Reading a nanobody interface on a DUF4430 domain

The binder covers a patch of strands and loops on a DUF4430 domain-containing protein from Gracilibacillus. Aromatic and aliphatic side chains lie side by side here, bordered by acidic residues and a glycine-rich loop. The binder is a 113-residue nanobody, a single antibody domain with three variable loops (CDR1, CDR2 and CDR3) on a supporting framework.

Target sequence: MDWLKRLSVITVLLLGLAACGNPDTTNQSENSDSANEAVEEVTISLTITDQTTDTVIGDEEYTVEEGTDLLTVIEENYDQVEVTDDGFLTSIEGHQQDVDNNIYWLYQVNGEDGTVGMAEYEAREQDKISINLQSLE

Starting binder sequence: DVQLVESGGGLVQPGGSLRLSCAASESGVRIFNVAWYRQGPGEQRELVAVILGENNTNYADSVKGRFTISRDNAKNMVYLLMSNLRPEDTAVYYCNRPRREPWGQGTQVTVSS

Residues are numbered sequentially along each chain, without an antibody numbering scheme. Every structure, and every gain, loss or lack of change in binding, is a computational estimate rather than a measurement. Each trial is compared with the parent sequence, meaning the best design up to that point, and the mutations are always in the binder.

1. V50L/R100V, in CDR2 and CDR3, leaves predicted affinity about the same. The binder's V50 only grazes target N102, Y104 and L136, whereas the longer leucine settles against them. Valine at 100 gives up the arginine's salt bridge, a pairing of opposite charges, with target D113, and binder L52 loses contact with target L106. Gains and losses may cancel, or each may matter little. The starting design remains the parent sequence.

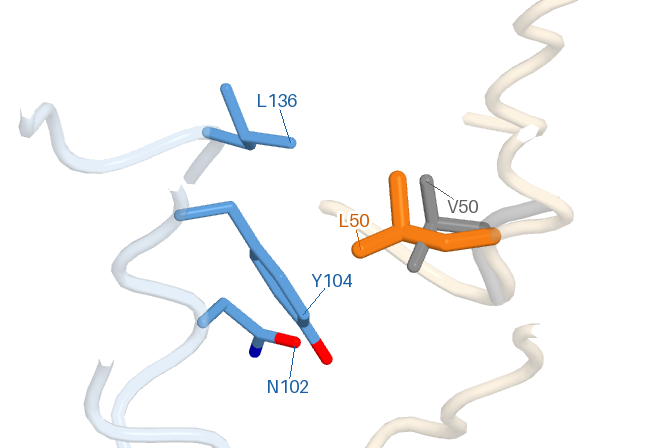
V50L is shown beside target N102, Y104 and L136, with the old side chain in gray, the new one in orange and the target's residues in blue. In every panel, a dashed line is a polar contact in that particular model; the description keeps to bonds found in a majority of the models.

2. N33L, in CDR1, is predicted to impair binding. The asparagine lightly brushes target L106, while leucine rests on target Y104 and L136. Other contacts appear too, including a salt bridge from binder R30 to target E120. However, binder L52 loses target L106, and binder N58 loses its hydrogen bond to target Y104. The leucine may be crowding a surface that CDR2 already fits, so the added contacts come at a cost. It is not kept.

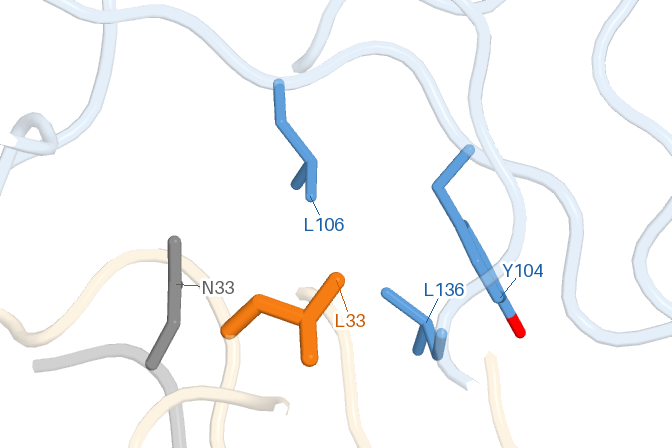
N33L is shown with target Y104, L106 and L136.

3. F32S/N56D/P98D changes all three CDRs, and predicted affinity decreases sharply. In the parent sequence, F32 lies along target T115, V116 and G117, N56 leans on target F88, and P98 meets target L136. The variant cannot be placed reliably on the target, so its contacts are unknown. Removing an aromatic ring and bringing negative charges to hydrophobic parts of an acidic protein are both plausible liabilities, but this trial cannot separate them.

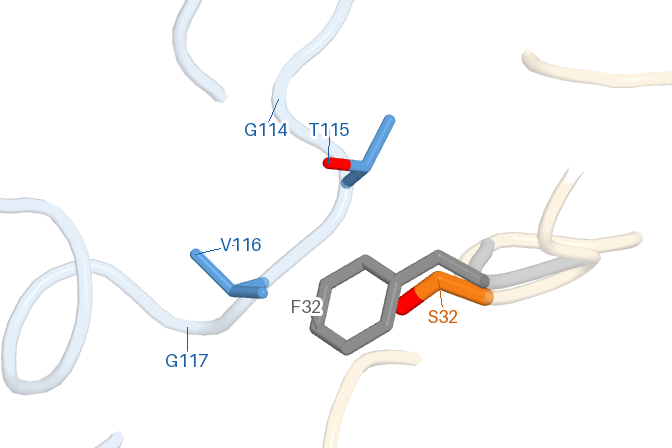
F32S, laid onto the earlier design's pose, is shown with target G114, T115, V116 and G117.

4. For L52V/N58L/R100H, the predicted effect is strongly negative. The binder's L52 normally spans target Y104, L106 and L136, N58 hydrogen-bonds to target N102, Y104 and the backbone of V99, and R100 pairs with target D113. Valine has less reach, leucine has no side-chain hydrogen bonds to offer, and histidine is mostly uncharged. Any of these could contribute, and no dependable binding arrangement emerges to show which.

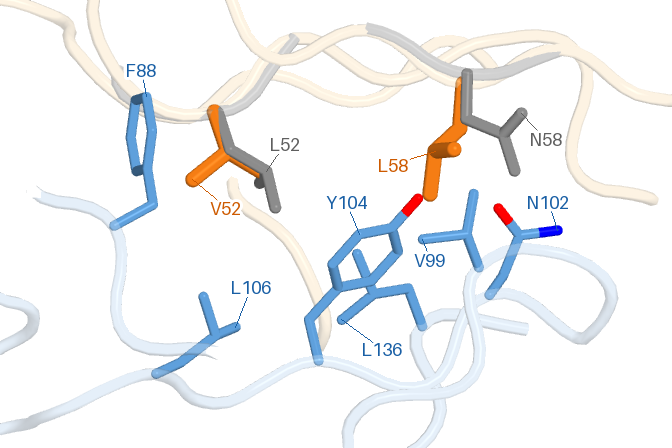
L52V and N58L, laid onto the earlier design's pose, are shown with target F88, V99, N102, Y104, L106 and L136.

5. F32R alone is predicted to impair binding severely. The phenylalanine's contact with target T115, V116 and G117 gives way to a complex too uncertain to interpret. Because nothing else is mutated, the loss belongs to position 32. Glycine has no side chain and leaves the backbone exposed, so a flat ring probably suits this target loop better than a flexible, charged chain does, even on an acidic protein.

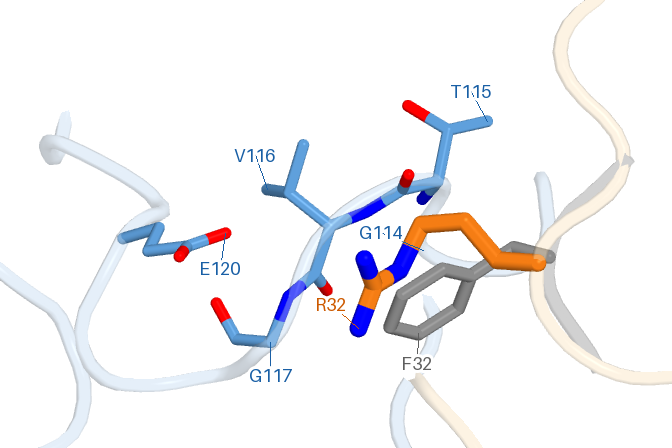
F32R, laid onto the earlier design's pose, is shown with target G114, T115, V116, G117 and E120.

6. F32L/L52F is far inferior by the score. The swap takes the ring away from target T115, V116 and G117 and puts one where the binder's leucine met target Y104, L106 and L136. Again, the modelled position of the binder is unreliable. The amino acid composition is unchanged, which suggests that the shape of a hydrophobic side chain matters at one or both sites. The starting design is still the parent sequence.

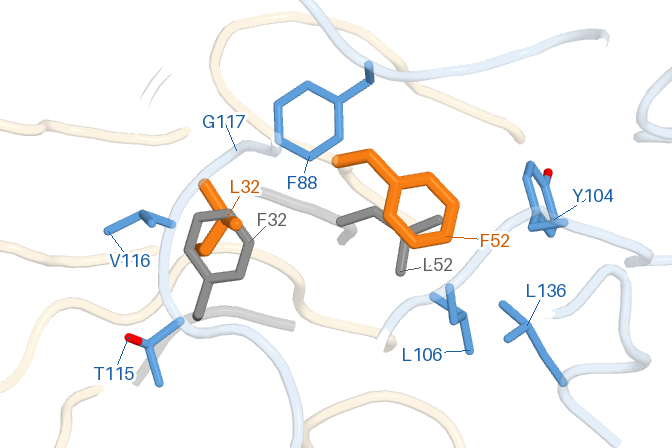
L52F and F32L are shown with target F88, Y104, L106, T115, V116, G117 and L136.

7. With R99M, in CDR3, predicted affinity increases. The arginine hydrogen-bonds to the backbone of target S135 and lies against target L136. Methionine gives up that bond, keeps the L136 contact and also touches target E137. A flexible, nonpolar chain plausibly covers the leucine without the cost of drawing a charged group out of water. This variant becomes the parent sequence.

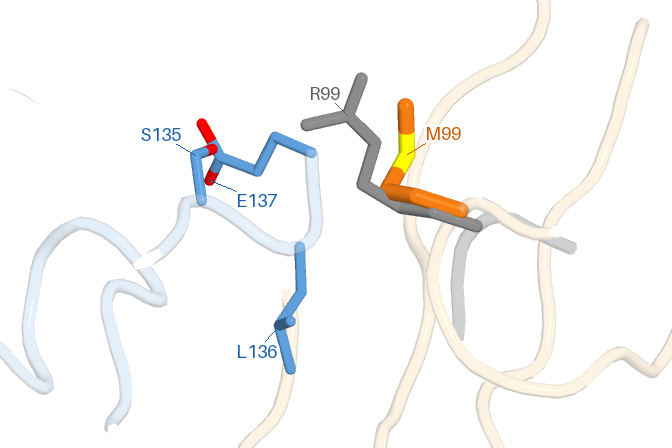
R99M is shown with target S135, L136 and E137.

8. F32T has a large negative predicted effect. Where phenylalanine covers target T115, V116 and G117, threonine reaches only T115. Binder V50 gains contact with target L136, which is evidently not enough to compensate. Threonine seems too small to span the loop, and the failure of the much longer arginine in trial 5 suggests that length alone cannot replace the ring. The parent sequence keeps F32.

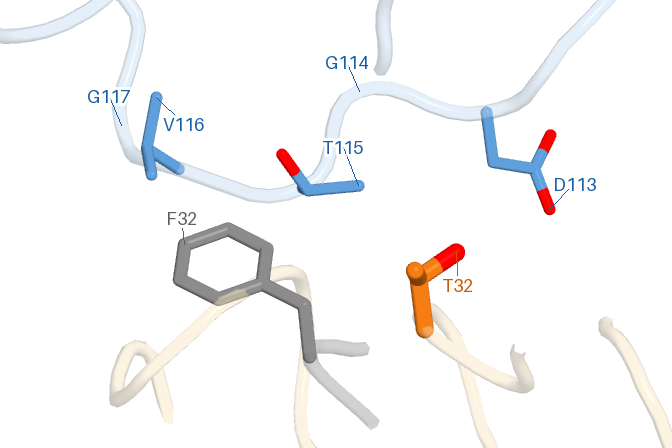
F32T is shown with target D113, G114, T115, V116 and G117.

9. Predicted affinity decreases with R30G/R100K, in CDR1 and CDR3. Lysine preserves the salt bridge from binder position 100 to target D113, but glycine loses the hydrogen bond that R30 makes to the backbone of target T115. That lost bond, perhaps along with a floppier CDR1, is the more visible explanation, although a cost from the lysine cannot be excluded. Neither mutation is carried forward.

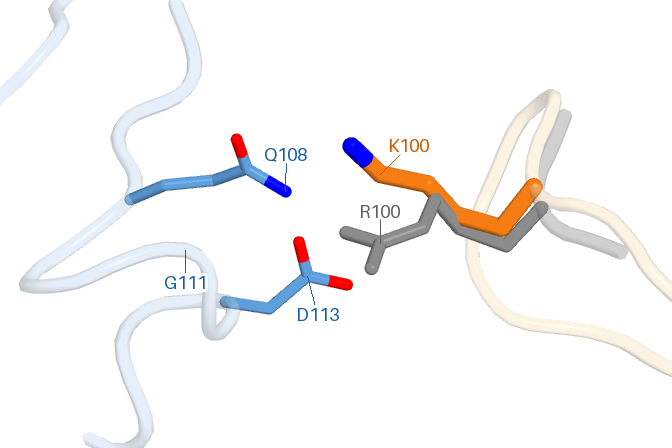
R100K is shown with target Q108, G111 and D113.

10. N58S, in CDR2, is predicted to impair binding greatly. Serine still hydrogen-bonds to target N102 and Y104, but the asparagine's bond to the backbone of target V99 disappears. Binder V50 again picks up target L136 without rescuing the result. An asparagine amide can both donate and accept hydrogen bonds, and it appears to have the reach to link these partners, which the shorter serine lacks. N58 stays.

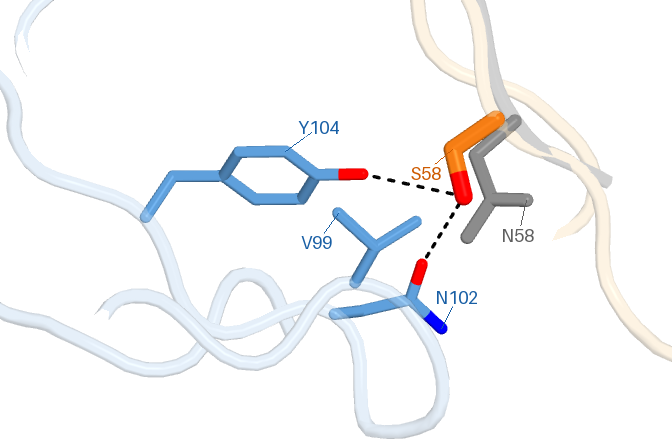
N58S is shown with target V99, N102 and Y104.

11. F32G/N58Q/M99H is much inferior by the score. No trustworthy complex is obtained, leaving only the old contacts to reason from. Glycine removes the ring from target T115, V116 and G117, glutamine lengthens the amide that meets target V99, N102 and Y104, and histidine brings polarity to target L136 and E137. Positions 32 and 58 are already known to be sensitive, so little can be concluded about the histidine.

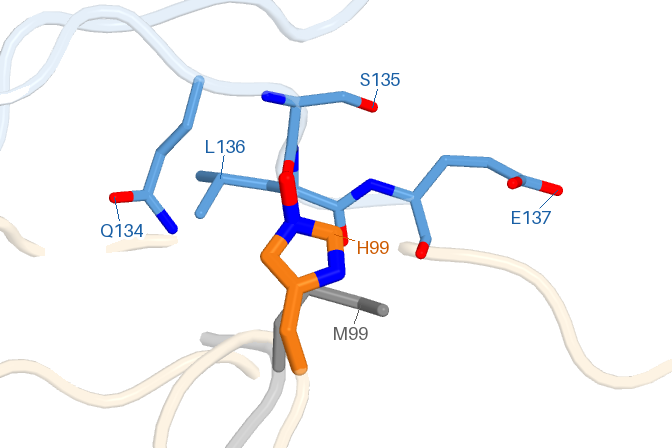
M99H is shown with target Q134, S135, L136 and E137.

12. V29E/N55H, in CDR1 and CDR2, is predicted to improve binding. Neither valine nor glutamate at 29 has a lasting contact with the target. N55 skims target D86 and F88, and the histidine skims only D86. Binder L52 regains contact with target L136, hinting at a small shift in fit, but the contacts do not really explain the gain. Both mutations enter the parent sequence, with no way to divide the credit.

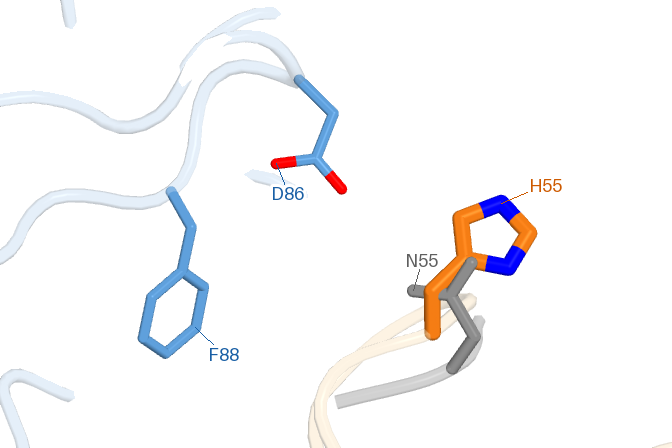
N55H is shown with target D86 and F88.

13. V34A/T57I/E101G, with a mutation in each CDR, lowers predicted affinity substantially. None of these positions touches the target consistently, before or after. Yet binder R30 loses its hydrogen bond to the backbone of target T115, binder N58 loses its bond to target Y104, and binder R97 loses its salt bridge with target D113. The effect is probably indirect: residues away from the interface can hold the loops in shape. The parent sequence is unchanged.

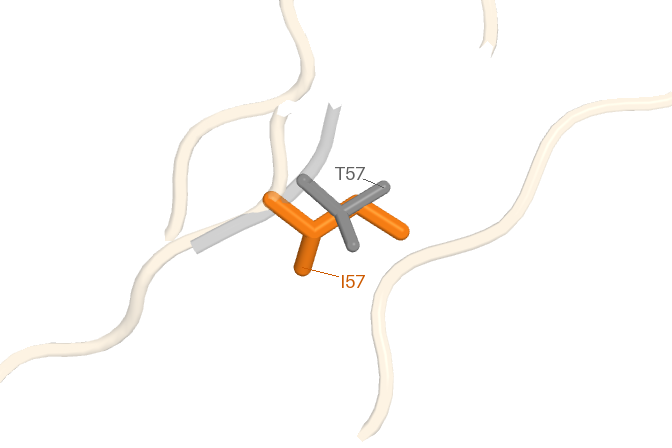
T57I is shown, with no target residue close enough to be drawn.

14. F32Y/N56I/T57I is superior by the score. Tyrosine keeps the ring against target T115, V116 and G117 and adds a hydrogen bond to the G117 backbone. Isoleucine at 56 extends the asparagine's contact with target F88 to Y104, a sensible nonpolar match for aromatic partners. Next door, binder H55 now hydrogen-bonds to target D86 and nestles against D86 and F88. Position 57 stays clear of the target, and its isoleucine is tolerated here, so it was probably not the sole problem in trial 13. All three mutations are carried forward, though none is tested alone.

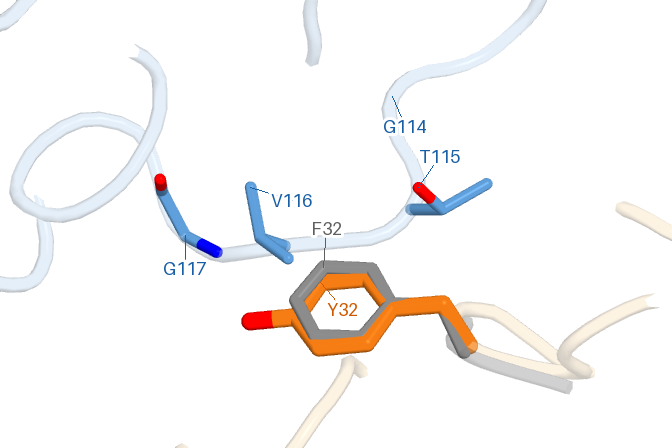
F32Y is shown with target G114, T115, V116 and G117.

15. The predicted effect of Y32L/N33H/I56V is heavily negative. Leucine at 32 retains target T115 and V116 but loses G117, hydrogen bond included. Valine at 56 retains target F88 but no longer reaches Y104. Histidine at 33 presses on target L106, which the asparagine only brushed, while binder L52 loses that same partner. Binder R30 also loses its bond to target T115, and binder D1 its contact with target E112. Reduced coverage and competition for L106 may both contribute, and the variant is dropped.

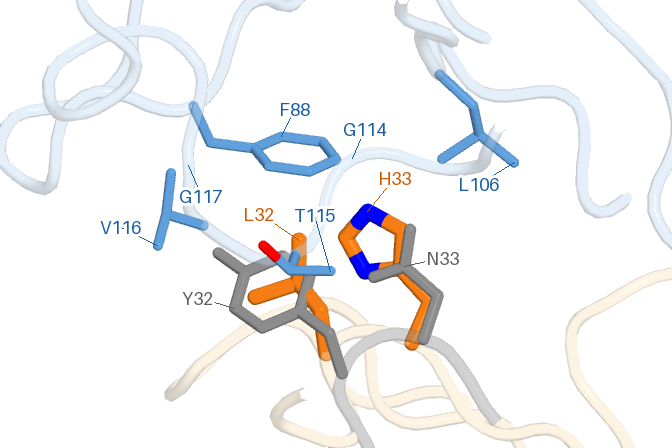
Y32L and N33H are shown with target F88, L106, G114, T115, V116 and G117.

16. With H55R, in CDR2, predicted affinity falls. Arginine keeps the contacts with target D86 and F88 and replaces the histidine's hydrogen bond to D86 with a salt bridge. That looks attractive on paper, and the contacts alone do not account for the decline. Possibly an exposed charge pair gains little in competition with water, while the compact histidine is easier to hold in place. H55 remains.

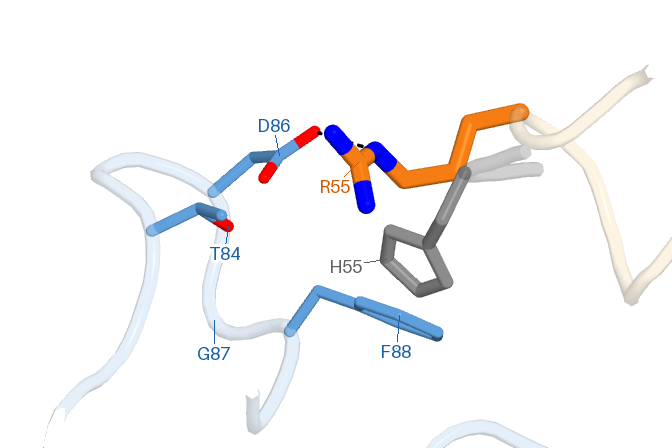
H55R is shown with target T84, D86, G87 and F88.

17. E54K/I56Y, both in CDR2, is predicted to impair binding markedly. E54 lies just within reach of target D86, whereas lysine forms a salt bridge with target E120. Tyrosine at 56 keeps the contacts with target F88 and Y104 and adds a hydrogen bond to target Q97. The visible loss is the contact between binder H55 and target F88. The bulkier ring or the new charge pair may displace the loop, but the contacts explain so large a drop poorly. Neither mutation is kept.

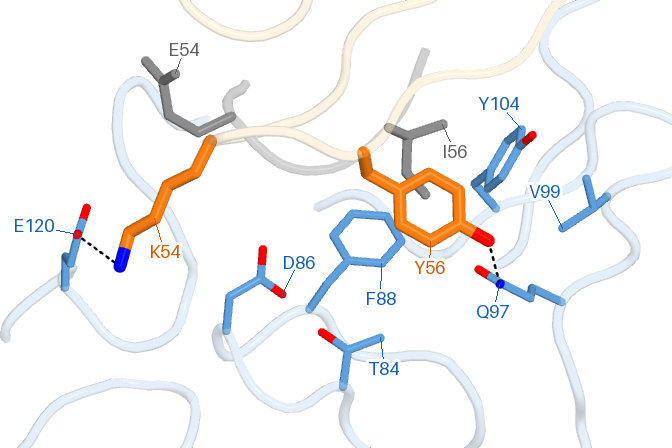
I56Y and E54K are shown with target T84, D86, F88, Q97, V99, Y104 and E120.

The best design overall comes from trial 14 and carries V29E/F32Y/N55H/N56I/T57I/R99M. It is far superior to the starting design by the score, and its interface is modelled with confidence.

Final binder sequence: DVQLVESGGGLVQPGGSLRLSCAASESGERIYNVAWYRQGPGEQRELVAVILGEHIINYADSVKGRFTISRDNAKNMVYLLMSNLRPEDTAVYYCNRPMREPWGQGTQVTVSS

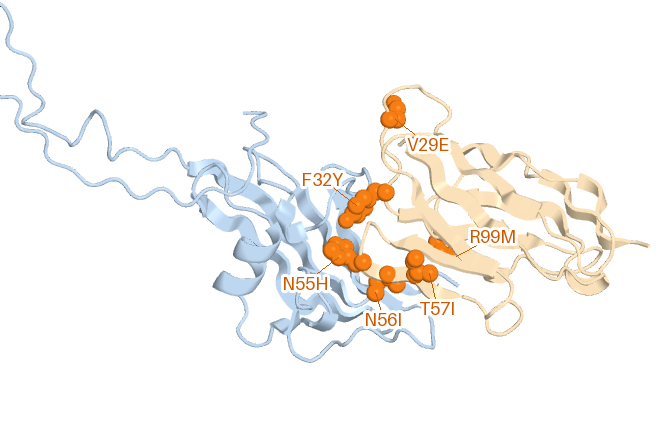
The whole final complex is shown with the target in pale blue, the binder in pale orange and the side chains that differ from the start as orange spheres.

Against this target, the predictions most clearly favor an aromatic ring at binder position 32, lying along target T115 to G117, and asparagine at 58, linking target V99, N102 and Y104. Around the target's hydrophobic residues, they favor methionine over arginine at binder position 99 and histidine over arginine at 55. With less direct evidence, they favor leucine at 52 and isoleucine at 56.

The best model also retains binder R30 bonded to the backbone of target T115, and binder R97 and R100 paired with target D113, although trial 1 suggests that R100 may be replaceable. Binder Y37, L47 and P98 surround target L136, but none is tested alone.

The predictions argue against a nonaromatic residue at binder position 32, a shorter one at 58, extra bulk at 33, and casual changes to residues that may support the loops. Above all, they favor preserving the existing fit, since a new salt bridge or hydrophobic contact often accompanies a poorer predicted result.